Engineer: The target is YhjD, from Bacillales: MPVLSEEMLDALEKLIYLPMVMTVLAKDRELFSKAGFKLPRPYLELLDQADRAVQQELKNVHQVIRSQGLKVVRGEGDELFTEYIFFHQGYEEHRRYLNVRLRNQVEEYLQLYLGKRGDANDKN

The starting minibinder is: GVLQRIREAREGLAALEEAADRGAPLEEIMKLFEDARGRGIDALRAVREAGSPKAREWTRIILRLQSQAQDAVREYFRRQ

Analyst: All structures and outcomes here are computed predictions, with no binding measurements behind them.

Engineer: Determine whether predicted binding rises after the binder substitution Q70->M.

Analyst: No, it falls sharply. Q70, on helix 3, rests against the target's F81, and with methionine there is no reliable placement for the binder. The polar amide may matter, though that contact doesn't show why.

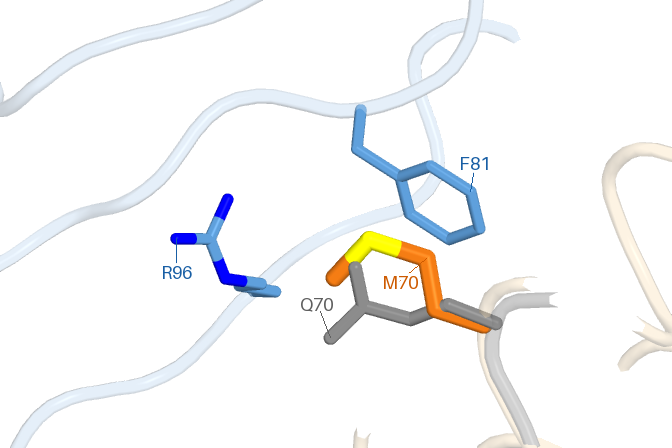
Q70->M overlaid on the earlier pose near target F81 and R96, with the old side chain gray, the new one orange and target residues blue. Dashes in these pictures mark polar contacts in a single prediction; the text counts only contacts that most of the models share.

Engineer: Is predicted binding diminished in the M30->I variant?

Analyst: No, it is enhanced, making this the best design so far. On helix 2, methionine touches the target's L98, V100 and R101, and isoleucine keeps L98 and R101. With no contact gained, the benefit may come from a stiffer, beta-branched side chain fitting this largely nonpolar patch.

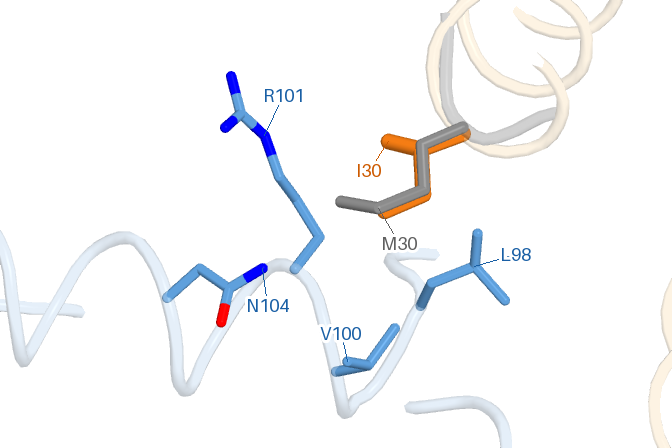
M30->I beside target L98, V100, R101 and N104.

Engineer: With I30 carried forward, rate E34->L: helps, hurts, or neutral?

Analyst: It hurts badly in the prediction. E34, on helix 2, forms a salt bridge with the target's R101. Leucine cannot pair with that charge, which probably explains why the binder's position becomes uncertain.

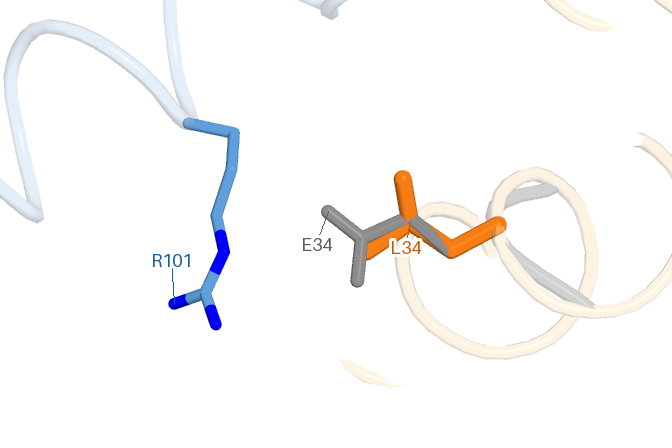
E34->L overlaid on the earlier pose near target R101.

Engineer: If built, would a variant with E34->D and G38->H beat the best design so far?

Analyst: Probably not; it is predicted to fall short. Aspartate keeps the bridge to target R101, while histidine only grazes target R95 from a helix 2 site that had no steady contact. Binder R37 gains contact with target Y97, but binder I30 loses target L98. Neither substitution can be blamed alone.

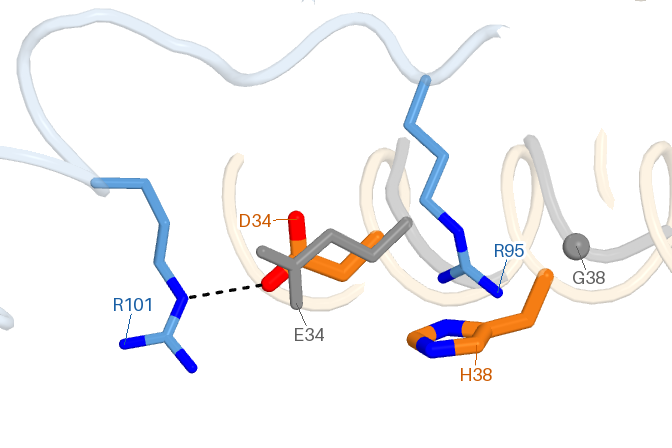
E34->D and G38->H with target R95 and R101.

Engineer: Determine whether modelled binding rises after R48->L.

Analyst: No, it drops steeply. Both side chains lie against the target's Y91 from helix 2, but with leucine the binder shifts. Arginine's reach or charge may help hold the alignment.

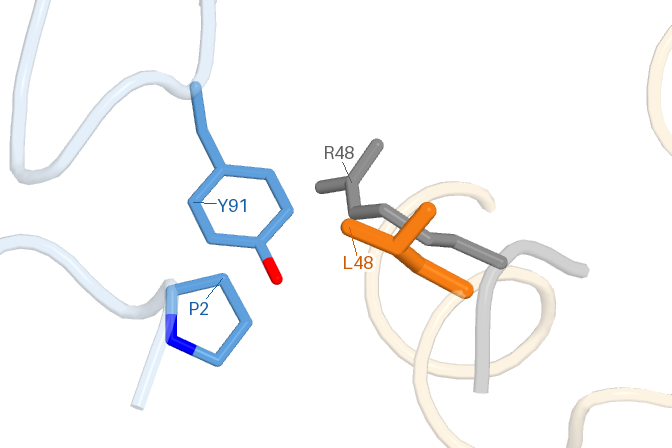
R48->L near target P2 and Y91.

Engineer: Is computed binding diminished with V73->N?

Analyst: Yes, greatly. V73, on helix 3, sits against the target's F81, and the variant has no dependable bound arrangement. A polar amide is probably a poor replacement for valine's hydrocarbon beside that ring.

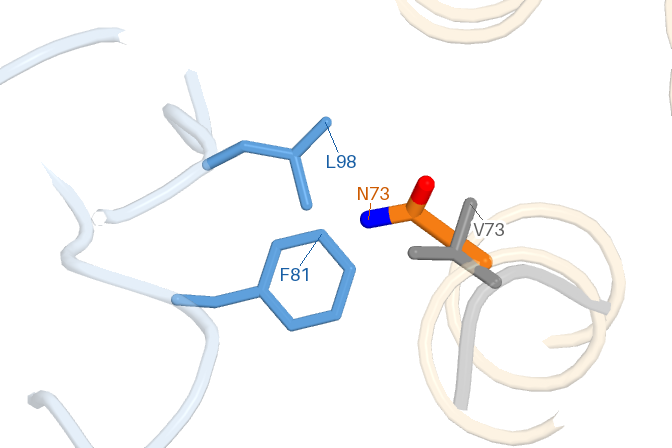
V73->N overlaid on the earlier pose near target F81 and L98.

Engineer: How does I41->K rate: helpful, harmful, or neutral?

Analyst: Very harmful, by prediction. I41, on helix 2, lies across the target's E93 and R95. Lysine might seem a partner for E93, but no clear docking emerges. It may sacrifice snug packing while bringing positive charge too near R95.

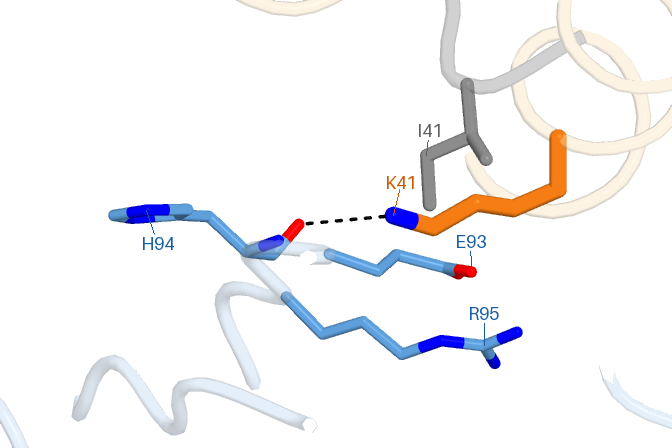
I41->K with target E93, H94 and R95.

Engineer: Would Q70->W with R74->M outdo the best design so far?

Analyst: Probably not; it is expected to fall far short. On helix 3, Q70 touches target F81 and R96, while R74 forms a salt bridge with target D78 and leans on L80 and F81. The variant cannot be placed with confidence. Added bulk, the lost charge or both could be responsible.

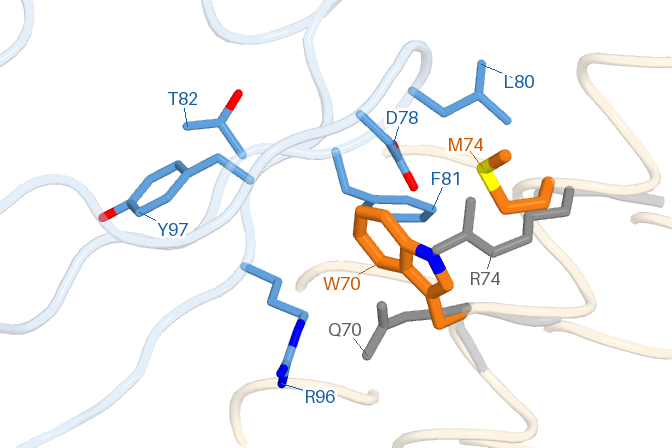
Q70->W and R74->M overlaid on the earlier pose near target D78, L80, F81 and R96.

Engineer: Determine whether predicted binding rises after R45->F with E49->M.

Analyst: No, it stays about flat, so neither helix 2 substitution is kept. R45 touches target V3 and pairs with E93, but sits near the target's like-charged R95. Phenylalanine instead meets target M1, P2 and V3, perhaps an even trade. Binder position 49 has no steady contact either way.

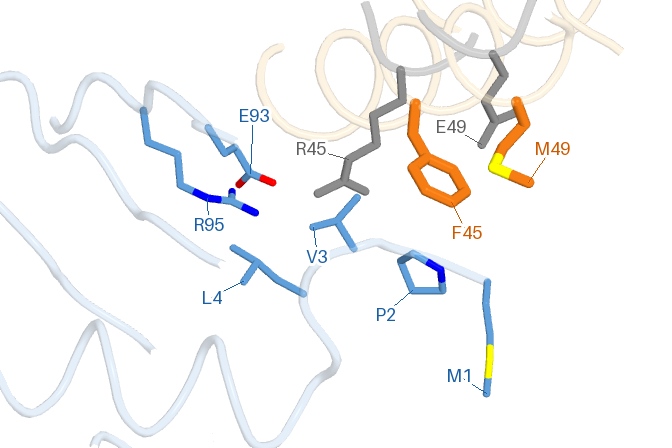
R45->F and E49->M near target M1, P2, V3, E93 and R95.

Engineer: Is modelled binding diminished with I30->Y?

Analyst: Yes, it is diminished. Tyrosine touches target V100 as well as isoleucine's partners, L98 and R101, so lost contact is not the explanation. The large ring may simply fit less comfortably.

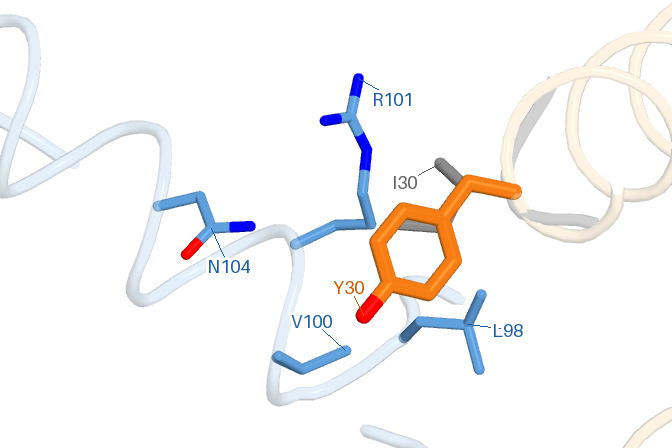
I30->Y beside target L98, V100, R101 and N104.

Engineer: Rate R45->N: helps, hurts, or neutral?

Analyst: It helps in the prediction, and N45 joins I30 in the best design so far. Asparagine gives up target V3 and the E93 salt bridge, but settles against target Y91 and hydrogen bonds to it. That bond, plus relief of repulsion from target R95, plausibly outweighs the loss.

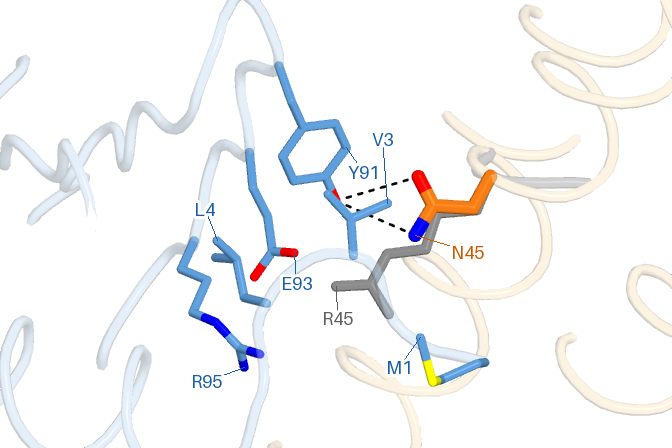
R45->N near target V3, Y91, E93 and R95.

Engineer: If built, would N45->Y with R48->M beat that design?

Analyst: Probably not; its computed binding is far weaker. Tyrosine trades target Y91 for contact with V3 and a hydrogen bond to E93, while methionine loses arginine's hold on Y91. Binder R37 and I41 also lose packing against target R95 and E93, respectively. Releasing Y91 may be the cost, but this round cannot separate the substitutions.

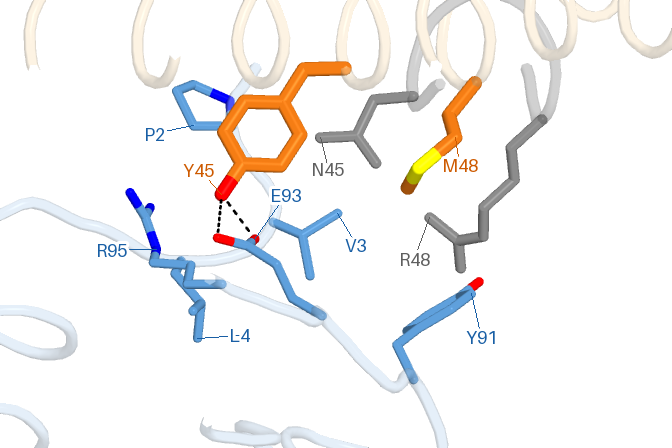
N45->Y and R48->M near target V3, Y91, E93 and R95.

Engineer: Determine whether expected binding rises after F77->L.

Analyst: No, it falls a long way. Both residues reach the target's L80 from helix 3, yet binder N45 loses its hydrogen bond to target Y91. The smaller side chain may alter how the whole binder sits.

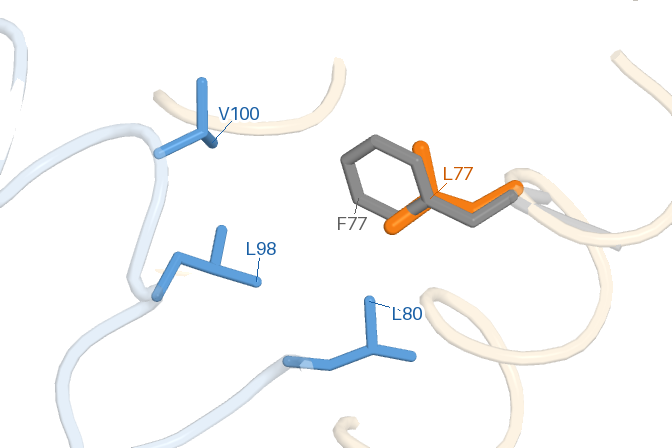
F77->L with target L80, L98 and V100.

Engineer: With I30 and N45 now present, does Q70->M diminish predicted binding?

Analyst: Yes, severely, as before. Glutamine contacts target F81 and R96, and methionine again leaves the docking unresolved. The retained substitutions do not compensate.

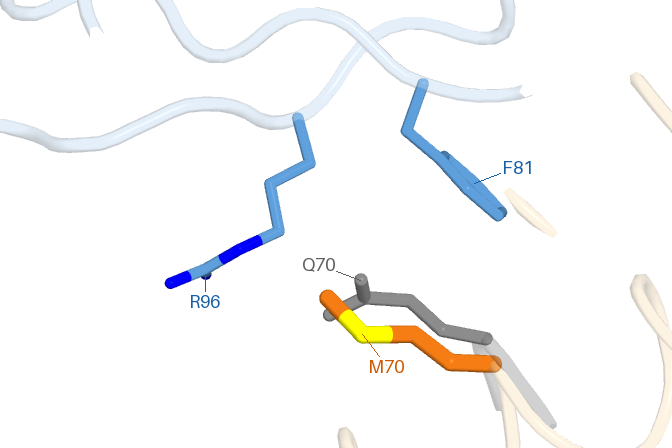
Q70->M overlaid on the earlier pose near target F81 and R96.

Engineer: Does I30->L help, hurt, or make no difference?

Analyst: It is predicted to hurt greatly. In the best design so far, I30 touches target L98, V100 and R101. Leucine keeps only L98, and the hydrogen bond from binder N45 to target Y91 disappears. Since leucine and isoleucine are isomers, branching probably matters more than size.

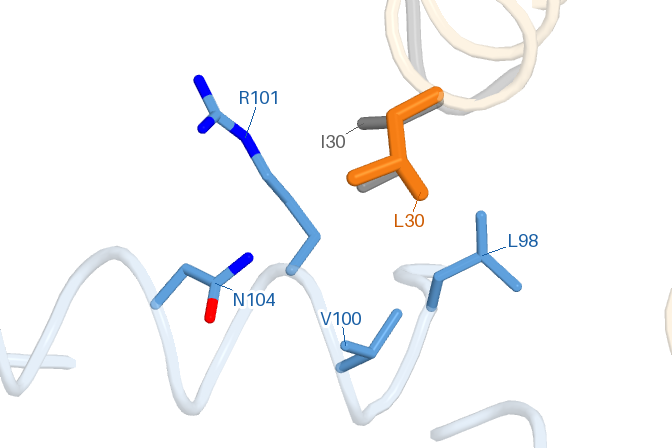
I30->L beside target L98, V100, R101 and N104.

Engineer: Would I41->W with R74->L surpass the best design so far?

Analyst: Probably not; the prediction puts it far behind, with no trustworthy bound position. Tryptophan may crowd target E93 and R95, where isoleucine fits. Leucine replaces an arginine that lies along target L80 and F81, and cannot reproduce its bridge to D78. Either change could account for the drop.

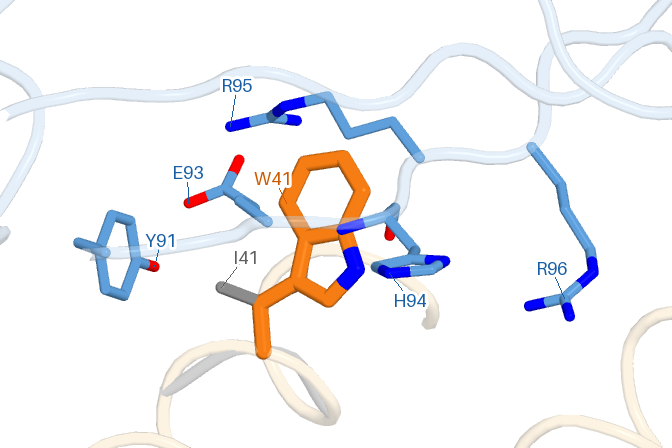
I41->W overlaid on the earlier pose near target Y91, E93 and R95.

Engineer: Determine whether predicted binding rises after F33->Y with G38->N.

Analyst: Yes, it rises, and both are kept. On helix 2, tyrosine preserves phenylalanine's contacts with target F81 and L98 and adds a hydrogen bond to the backbone of target R96. Asparagine hydrogen bonds to target R95, where glycine had no steady partner. Binder Q70 loses its R96 contact. The new bonds probably outweigh that, though their separate shares are unknown.

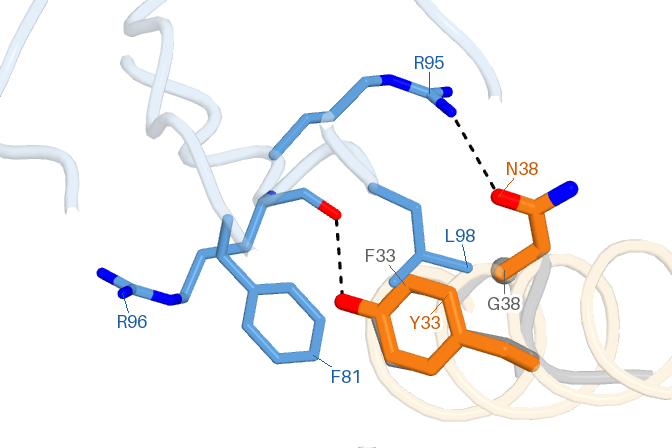
F33->Y and G38->N with target F81, R95, R96 and L98.

Engineer: Which design is best overall?

Analyst: The one carrying M30->I, F33->Y, G38->N and R45->N. Its interface is confidently modelled, and its predicted binding is far better than the starting design's: GVLQRIREAREGLAALEEAADRGAPLEEIIKLYEDARNRGIDALNAVREAGSPKAREWTRIILRLQSQAQDAVREYFRRQ

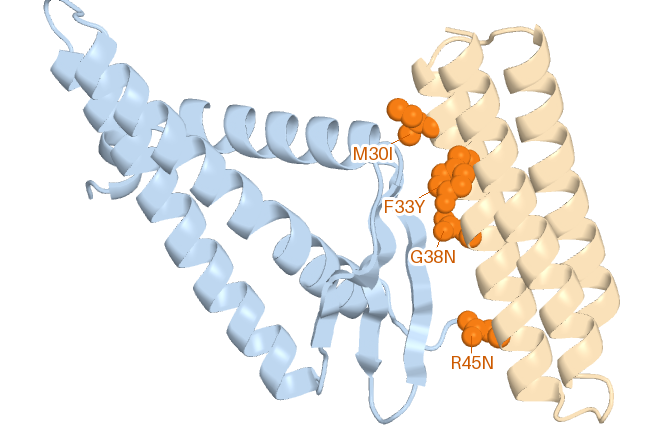
The final complex, with the target pale blue, the binder pale orange and side chains differing from the start as orange spheres.

Engineer: What does this target want from a binder?

Analyst: The predictions favor two helices that combine close packing with well-placed polar groups. On helix 2, they favor beta-branched I30 against target L98, V100 and R101, an acidic residue at 34 for R101, and compact, nonpolar I41 across E93 and R95. Binder Y33 and N38, favored as a pair, hydrogen bond to the target strand at R96 and R95, while N45 and R48 hold target Y91.

On helix 3, they favor Q70 and nonpolar V73 against target F81, positively charged R74 for target D78, and aromatic F77 on target L80.

They disfavor leucine or tyrosine at binder position 30, leucine at 34, 48 or 77, lysine at 41, methionine at 70 and asparagine at 73. Making a polar contact residue more hydrophobic brings no predicted gain in these rounds; shape and hydrogen bonding appear to count for more.